Q: The target is a WGR domain-containing protein from Haliscomenobacter.

Target sequence: MEYLILESCDAGKNRRRRYAIQISGTGATWSIRTRWGRIGASLKEQTEEVSDEKKLRSRVQSILRKRVRHRYHVCEKSRAFPEVPALGMLAEEKLEVGMQMRLF

Starting minibinder: QIDAEAVAARLKRALEEVAGVPVDVFVFPSSEGPGYNIVVLHGDRPGRPLRLKLYISSRASEEEVERLIREAIEAVRR

Predicted starting complex, target first:
Amino acid sequence: MEYLILESCDAGKNRRRRYAIQISGTGATWSIRTRWGRIGASLKEQTEEVSDEKKLRSRVQSILRKRVRHRYHVCEKSRAFPEVPALGMLAEEKLEVGMQMRLF
Amino acid sequence: QIDAEAVAARLKRALEEVAGVPVDVFVFPSSEGPGYNIVVLHGDRPGRPLRLKLYISSRASEEEVERLIREAIEAVRR
């Protein structure tokens, strides 16, 4: 299972949005769970299943290309989630990582 | 077994009360152990930034859930 969490770079202080992708499954079927909406609000959610790895890859790339066009950047991802250079990482000062803690 | 989404909802409510701003909480099954990774990101308003990465076992007791929530609250209050 891999995940990617995106945030739109400020299209105005009042309209920041979140987009999250979660991929699970192996072998025969994969599940793509997407969640999106205004930051802090209840997010809309959709789950779709795909039957092979080529369709999975194509579908995820399509989703990500749209997020690139809408100026999303990466907030957080699982270690093994592929890098997507066109999305970029949010600048550290934008995240204000002074509260970046790991509770282990 | 814990209900990870219910834990996330509890955590979101508790943190929003303390932080005074909207908070997003995401729960993902861990690939590295029997449990869940929890990612906390603060909302869209001016204020202190918040970004926490937490872990909780799928077998966590209610006491362990409450401890995780208390620890997250303390992290936000700083």

A: All structures and binding effects here are model predictions, so experiments might show something different.

Q: Is the predicted effect of p.Asp44Gly + p.Ala75Ser on affinity positive, negative, or null?

A: Essentially null, so the starting design stays. Binder loop residue 44 trades packing and a salt bridge with target Arg16 for a backbone hydrogen bond to it. In the second helix, Ser75 rests against target Met99 as alanine does. The salt bridge appears dispensable.

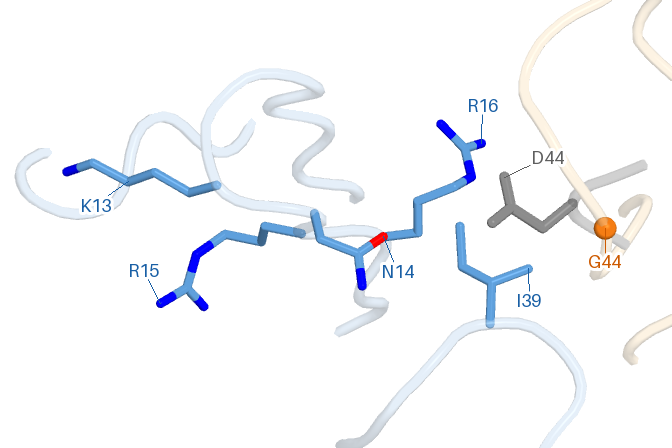
Position 44 in p.Asp44Gly near target Arg16, with the old residue gray, the new one orange and target residues blue. In every panel, a dashed line is a polar contact in that particular model; only those that persist from model to model count as bonds in the text.

Q: Does p.Asp24Thr + p.Leu41Glu help or hurt predicted binding?

A: Hurts badly, and no reliable complex emerges. Asp24, in the binder's first strand, normally forms a salt bridge with target Arg18 and a hydrogen bond to the target's Gly40 backbone. Leu41, in the second strand, lies against that same arginine. Threonine gives up the charge pairing while glutamate puts a charge in a packing position, and either could be responsible.

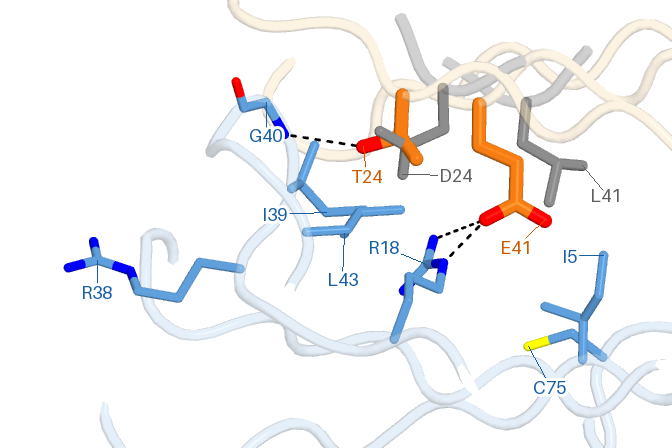
The p.Asp24Thr + p.Leu41Glu replacements with target Ile5, Arg18 and Gly40.

Q: For p.Val27Pro, what is the direction of any predicted change in binding?

A: Upward, making this the best design so far. Both valine and proline at this first-strand position only graze target Gln22 and Arg35, but binder Glu5 gains a salt bridge with Arg35. Proline restricts the backbone, so it may help indirectly by settling the strand.

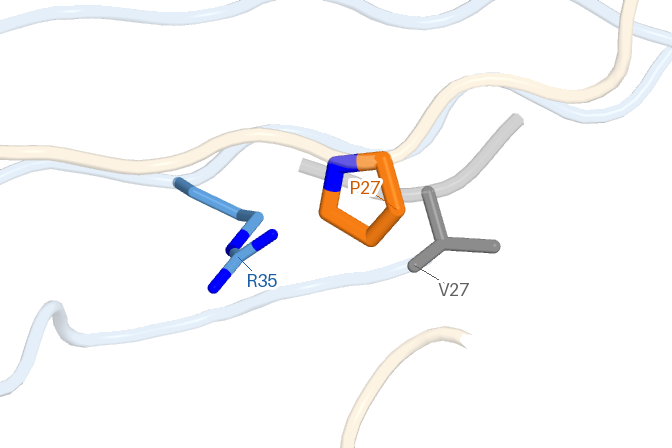
The p.Val27Pro replacement beside target Arg35.

Q: With Pro27 carried forward, would p.Leu41Ile + p.Leu52Ala hurt the binder's grip?

A: No, binding is expected to hold about steady, and neither replacement is kept. Ile41 covers target Ile5 and Arg18 just as leucine does. In the binder's third strand, Ala52 gives up most of leucine's contact with target Met99, which seems affordable in this setting.

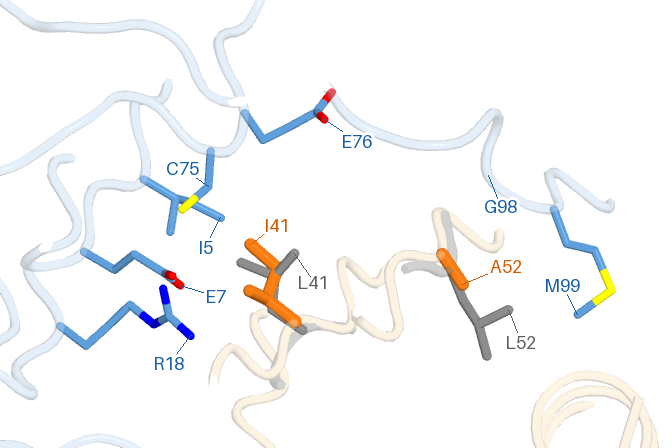
The p.Leu41Ile + p.Leu52Ala replacements with target Ile5, Arg18 and Met99.

Q: Is the modelled effect of p.Leu41Ile + p.Asp44Gly + p.Arg51Leu positive, negative, or null?

A: Positive, and all three enter the best design so far. Ile41 preserves the packing on target Ile5 and Arg18, while Gly44 surrenders the salt bridge with target Arg16. Third-strand Arg51 only brushes the target's Glu96 to Met99 stretch, and leucine is similarly light on target Glu76 and Leu95 to Val97. Binder Pro29 and Val39 lose contact with target Met1 and Glu76, respectively. These contacts don't explain the gain, and no single replacement can claim it.

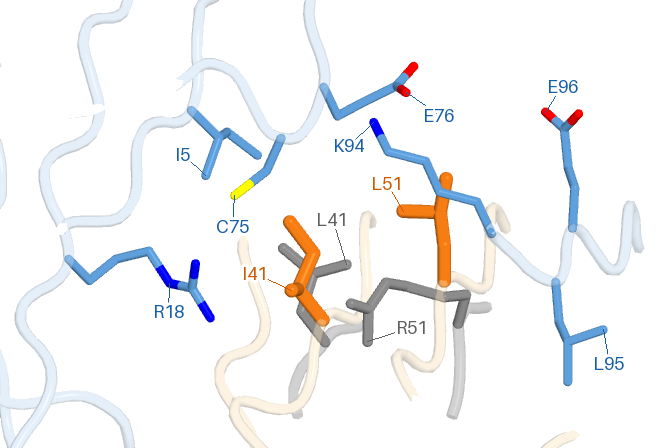
The p.Arg51Leu and p.Leu41Ile replacements with target Ile5, Arg18, Glu76 and Leu95.

Q: Does p.Phe28Tyr + p.Leu54Phe + p.Arg67Asp help or hurt in the predictions?

A: Hurts, so it is set aside. First-strand Tyr28 keeps phenylalanine's contacts with target Met1, Tyr3, Ile5 and Gln22. Third-strand Phe54 reaches target Met101 as well as Met99, and residue 67, in the second helix, shifts its faint contact from target Met101 to Phe104. Packing also grows elsewhere, so the contacts leave the decline unexplained. The added hydroxyl, the larger ring or the reversed charge might each carry a cost.

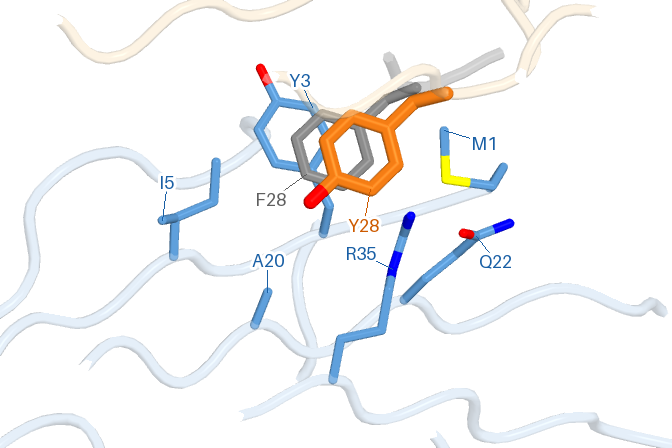
The p.Phe28Tyr replacement among target Met1, Tyr3, Ile5 and Gln22.

Q: Which way does predicted binding move with p.Phe28Asp + p.Pro49Ser + p.Leu54Lys?

A: Sharply downward, with no dependable bound arrangement. In the best design so far, Phe28 covers the patch around target Tyr3 and Ile5, loop residue Pro49 leans on target Glu93 and Lys94, and Leu54 meets target Met99. All three become polar or charged, plausibly sacrificing nonpolar packing in several places at once.

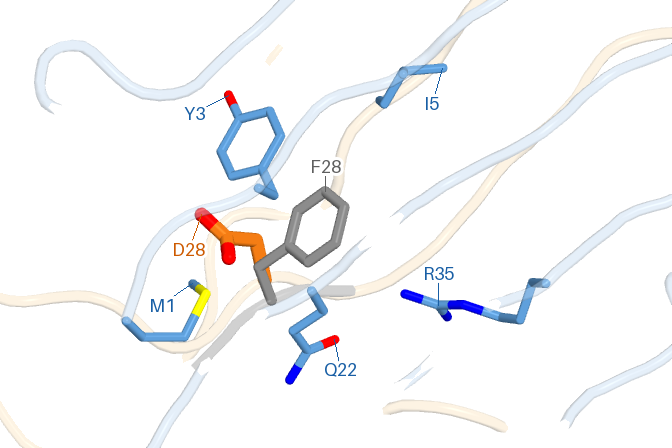
The p.Phe28Asp replacement, overlaid on the earlier design's pose, near target Met1, Tyr3 and Ile5.

Q: Would p.Glu5Trp + p.Ile41Glu hurt the binder's grip?

A: Yes, it is predicted to weaken binding greatly, and the placement becomes uncertain. Tryptophan cannot make the salt bridges that Glu5, in the binder's first helix, forms with target Arg33 and Arg35. Glutamate also displaces the isoleucine lying on target Ile5 and Arg18. Both variants containing Glu41 fare very poorly, suggesting that this spot needs hydrocarbon despite the nearby arginine, though neither tests it alone.

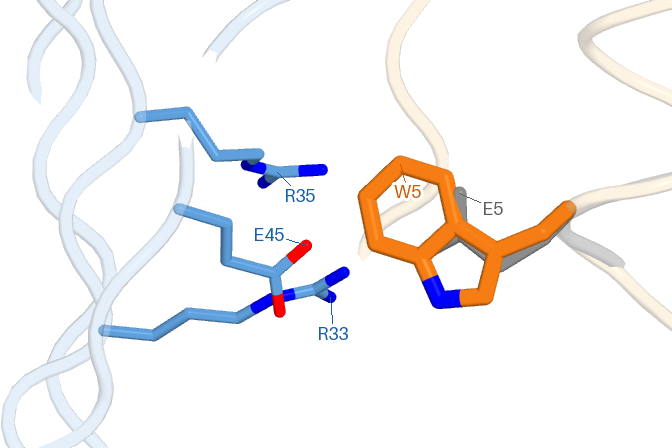
The p.Glu5Trp replacement, overlaid on the earlier design's pose, near target Arg33 and Arg35.

Q: Is the computed effect of p.Phe26Leu on affinity positive, negative, or null?

A: Strongly negative. Phe26, in the binder's first strand, spreads across target Ile5, Arg18, Ala20, Arg35 and Leu43. Leucine retains only Ile5 and Arg35, and a new contact between binder Glu64 and target Phe104 does not compensate. Since this is a lone replacement, hydrophobic character is evidently not enough here. The broad, flat ring probably fills space that leucine cannot.

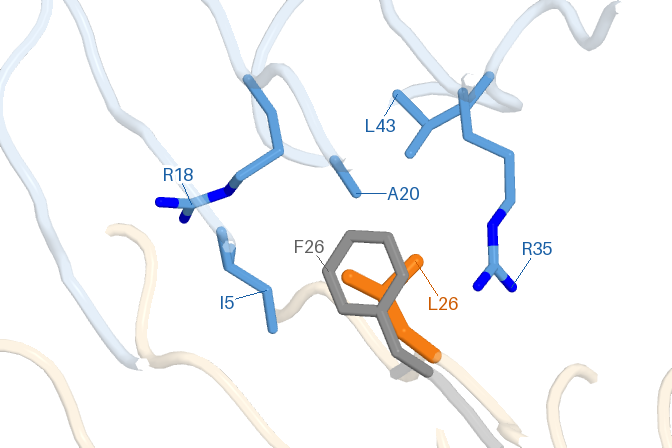
The p.Phe26Leu replacement among target Ile5, Arg18, Ala20, Arg35 and Leu43.

Q: Does p.Ile41Leu + p.Leu51Arg help or hurt predicted binding?

A: Hurts. Both positions return to their starting residues while Gly44 stays. Leu41 still lies on target Ile5 and Arg18, and Arg51 exchanges leucine's light contacts for a hydrogen bond to the target's Cys75 backbone. Binder Pro22 loses its contact with target Ile39. This suggests that Ile41, Leu51 or the pair contributes to the earlier gain, so both are retained.

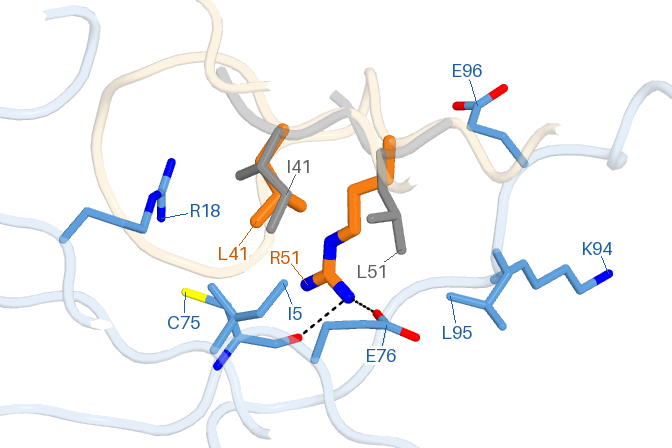
The p.Leu51Arg and p.Ile41Leu replacements with target Ile5, Arg18, Cys75 and Glu76.

Q: For p.Leu52Arg + p.Lys53Glu + p.Glu64Ile, in which direction does modelled binding change?

A: Steeply downward, leaving no trustworthy complex. Before the change, Leu52 sits on target Val97, and second-helix Glu64 on target Leu103. Third-strand Lys53 forms a salt bridge with target Glu76 and pairs its backbone with target Met99. Glutamate at 53 would face a like charge, a plausible cause, although the other replacements may share the blame.

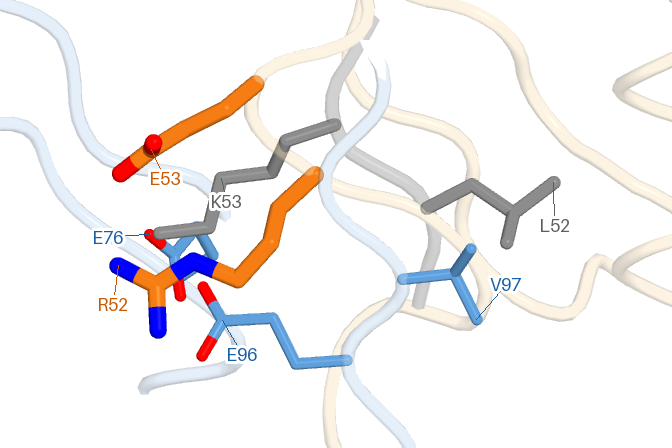
The p.Lys53Glu and p.Leu52Arg replacements, overlaid on the earlier design's pose, near target Glu76, Glu96 and Val97.

Q: Would p.Phe28Ala hurt the binder's grip?

A: Yes, predicted binding weakens severely, and the binder has no well-defined placement. A methyl group cannot span target Met1, Tyr3, Ile5 and Gln22 as the ring does. With nothing else changed, this marks Phe28 as a likely anchor and fits the poor result of the variant containing Asp28.

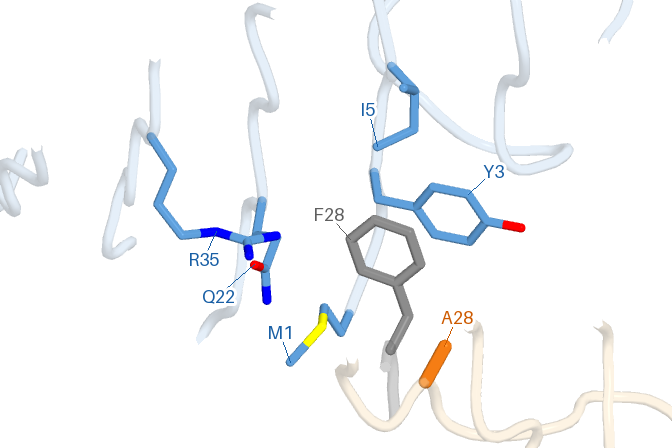
The p.Phe28Ala replacement near target Met1, Tyr3, Ile5 and Gln22.

Q: Is the predicted effect of p.Glu64Asp + p.Glu74Ala positive, negative, or null?

A: Positive, and the pair joins the best design so far. Both lie in the binder's second helix. Glu64 presses against target Leu103, whereas the shorter aspartate only skims Leu103 and Phe104. Position 74 has no lasting target contact either way. Elsewhere, binder Leu50 gains packing on target Glu96, while binder Leu51 settles against target Leu95 and forms a backbone hydrogen bond with Glu96. The benefit may therefore be indirect, through better strand pairing, and could come from either replacement.

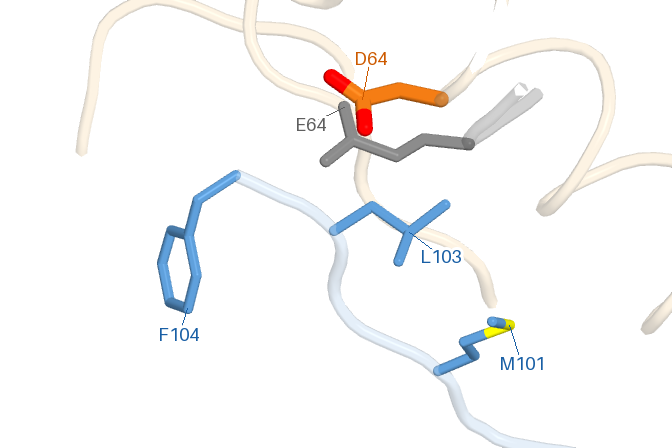
The p.Glu64Asp replacement near target Met101, Leu103 and Phe104.

Q: Does p.Gly43Thr + p.Leu52Ala + p.Leu54Arg help or hurt in the model?

A: Hurts greatly, and no convincing complex forms. Gly43 sits in a binder loop without steady target contact. Leu52 normally lies against target Gly98 and Met99, and Leu54 against Met99 too. Losing both leucines could uncover that methionine, while threonine could constrain the loop.

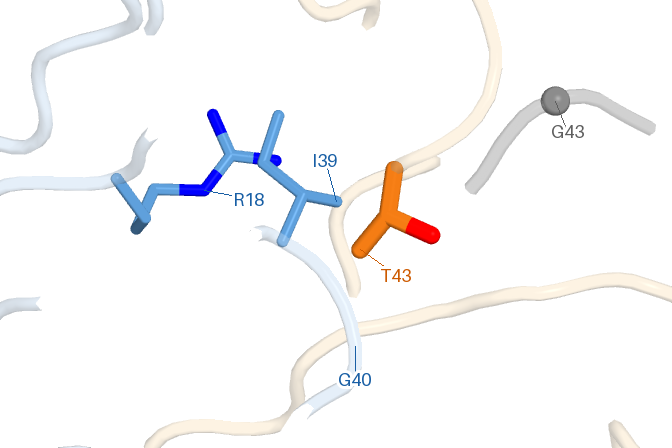
The p.Gly43Thr replacement, overlaid on the earlier design's pose, near target Arg18, Ile39 and Gly40.

Q: For p.Gly43Thr + p.Leu52Ala, what is the direction of any predicted change?

A: Far downward. Thr43 gains a backbone hydrogen bond to target Arg16 and packs against target Ile39 and Gly40, but binder Pro22 and Asp24 lose their packing on Ile39, and binder Ile41 leaves target Leu95. Ala52 slips off target Gly98 and Met99, only grazing Val97. Since Ala52 is tolerated in an earlier variant, suspicion leans toward threonine.

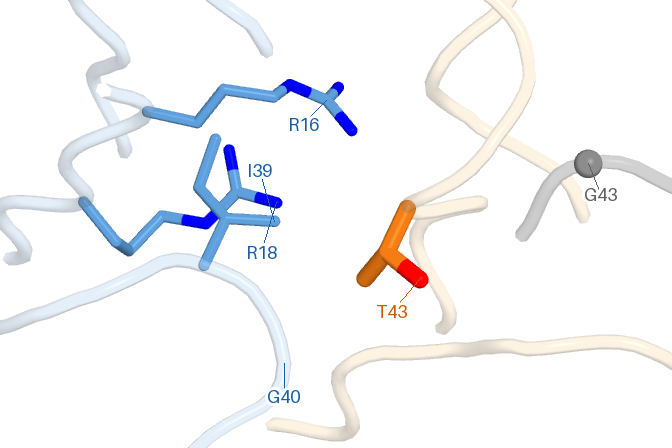
The p.Gly43Thr replacement near target Arg16, Ile39 and Gly40, with the old binder overlaid on the new pose.

Q: Would p.Gly43Thr + p.Leu54Arg hurt the binder's grip?

A: Yes, binding is expected to weaken greatly. Arg54 loses leucine's contact with target Met99 and finds no stable partner. Thr43 makes the same new contacts, and the same packing on target Ile39 and Leu95 disappears. That repetition suggests threonine shifts the binder out of a better fit, though it is never tested alone.

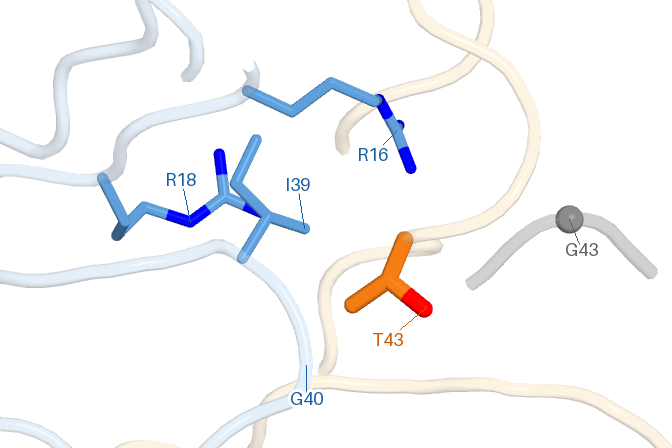
The p.Gly43Thr replacement beside target Arg16, Arg18 and Ile39, with the old binder superimposed on the new pose.

Q: Which design is best overall?

A: The one carrying p.Val27Pro + p.Leu41Ile + p.Asp44Gly + p.Arg51Leu + p.Glu64Asp + p.Glu74Ala. It is predicted to bind far better than the starting design, with a confidently modelled interface.

Final sequence: QIDAEAVAARLKRALEEVAGVPVDVFPFPSSEGPGYNIVVIHGGRPGRPLLLKLYISSRASEEDVERLIREAIAAVRR

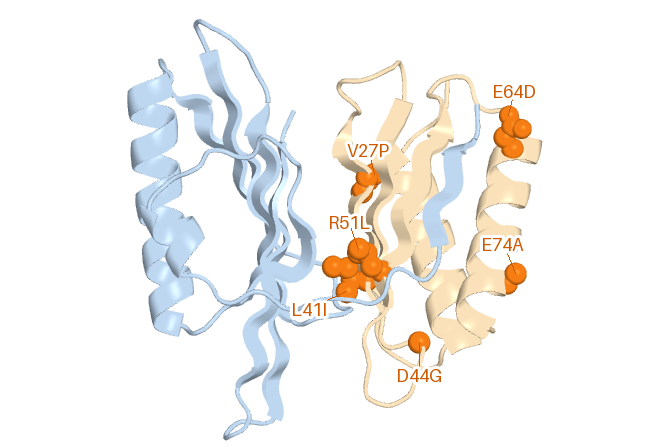
The whole final complex, with the target pale blue, the binder pale orange and side chains that differ from the start as orange spheres.

Q: What does this target want from a binder?

A: Most clearly, the predictions favor phenylalanine at binder positions 26 and 28, covering the target surface around Tyr3, Ile5, Arg18 and Ala20. Beside them, they favor a branched hydrophobic residue at 41, with Val39 also resting on target Tyr3 and Ile5. Proline at 27 helps despite little direct contact.

The binder's third strand pairs backbone to backbone with the target from Glu96 to Leu103, through Leu51, Lys53, Tyr55 and Ser57, while binder Leu52 and Leu54 cover target Met99. The favored design also matches charges: binder Asp24 with target Arg18, Glu5 with target Arg33, Arg48 with target Glu96, and Lys53 with target Glu76. None of these pairs is tested in isolation.

The predictions argue against shrinking either phenylalanine. Less directly, since the evidence comes from combined replacements, they disfavor charges at 41, 52 or 54, an acid at 53, and threonine in place of Gly43, whose new contacts come with the loss of established ones.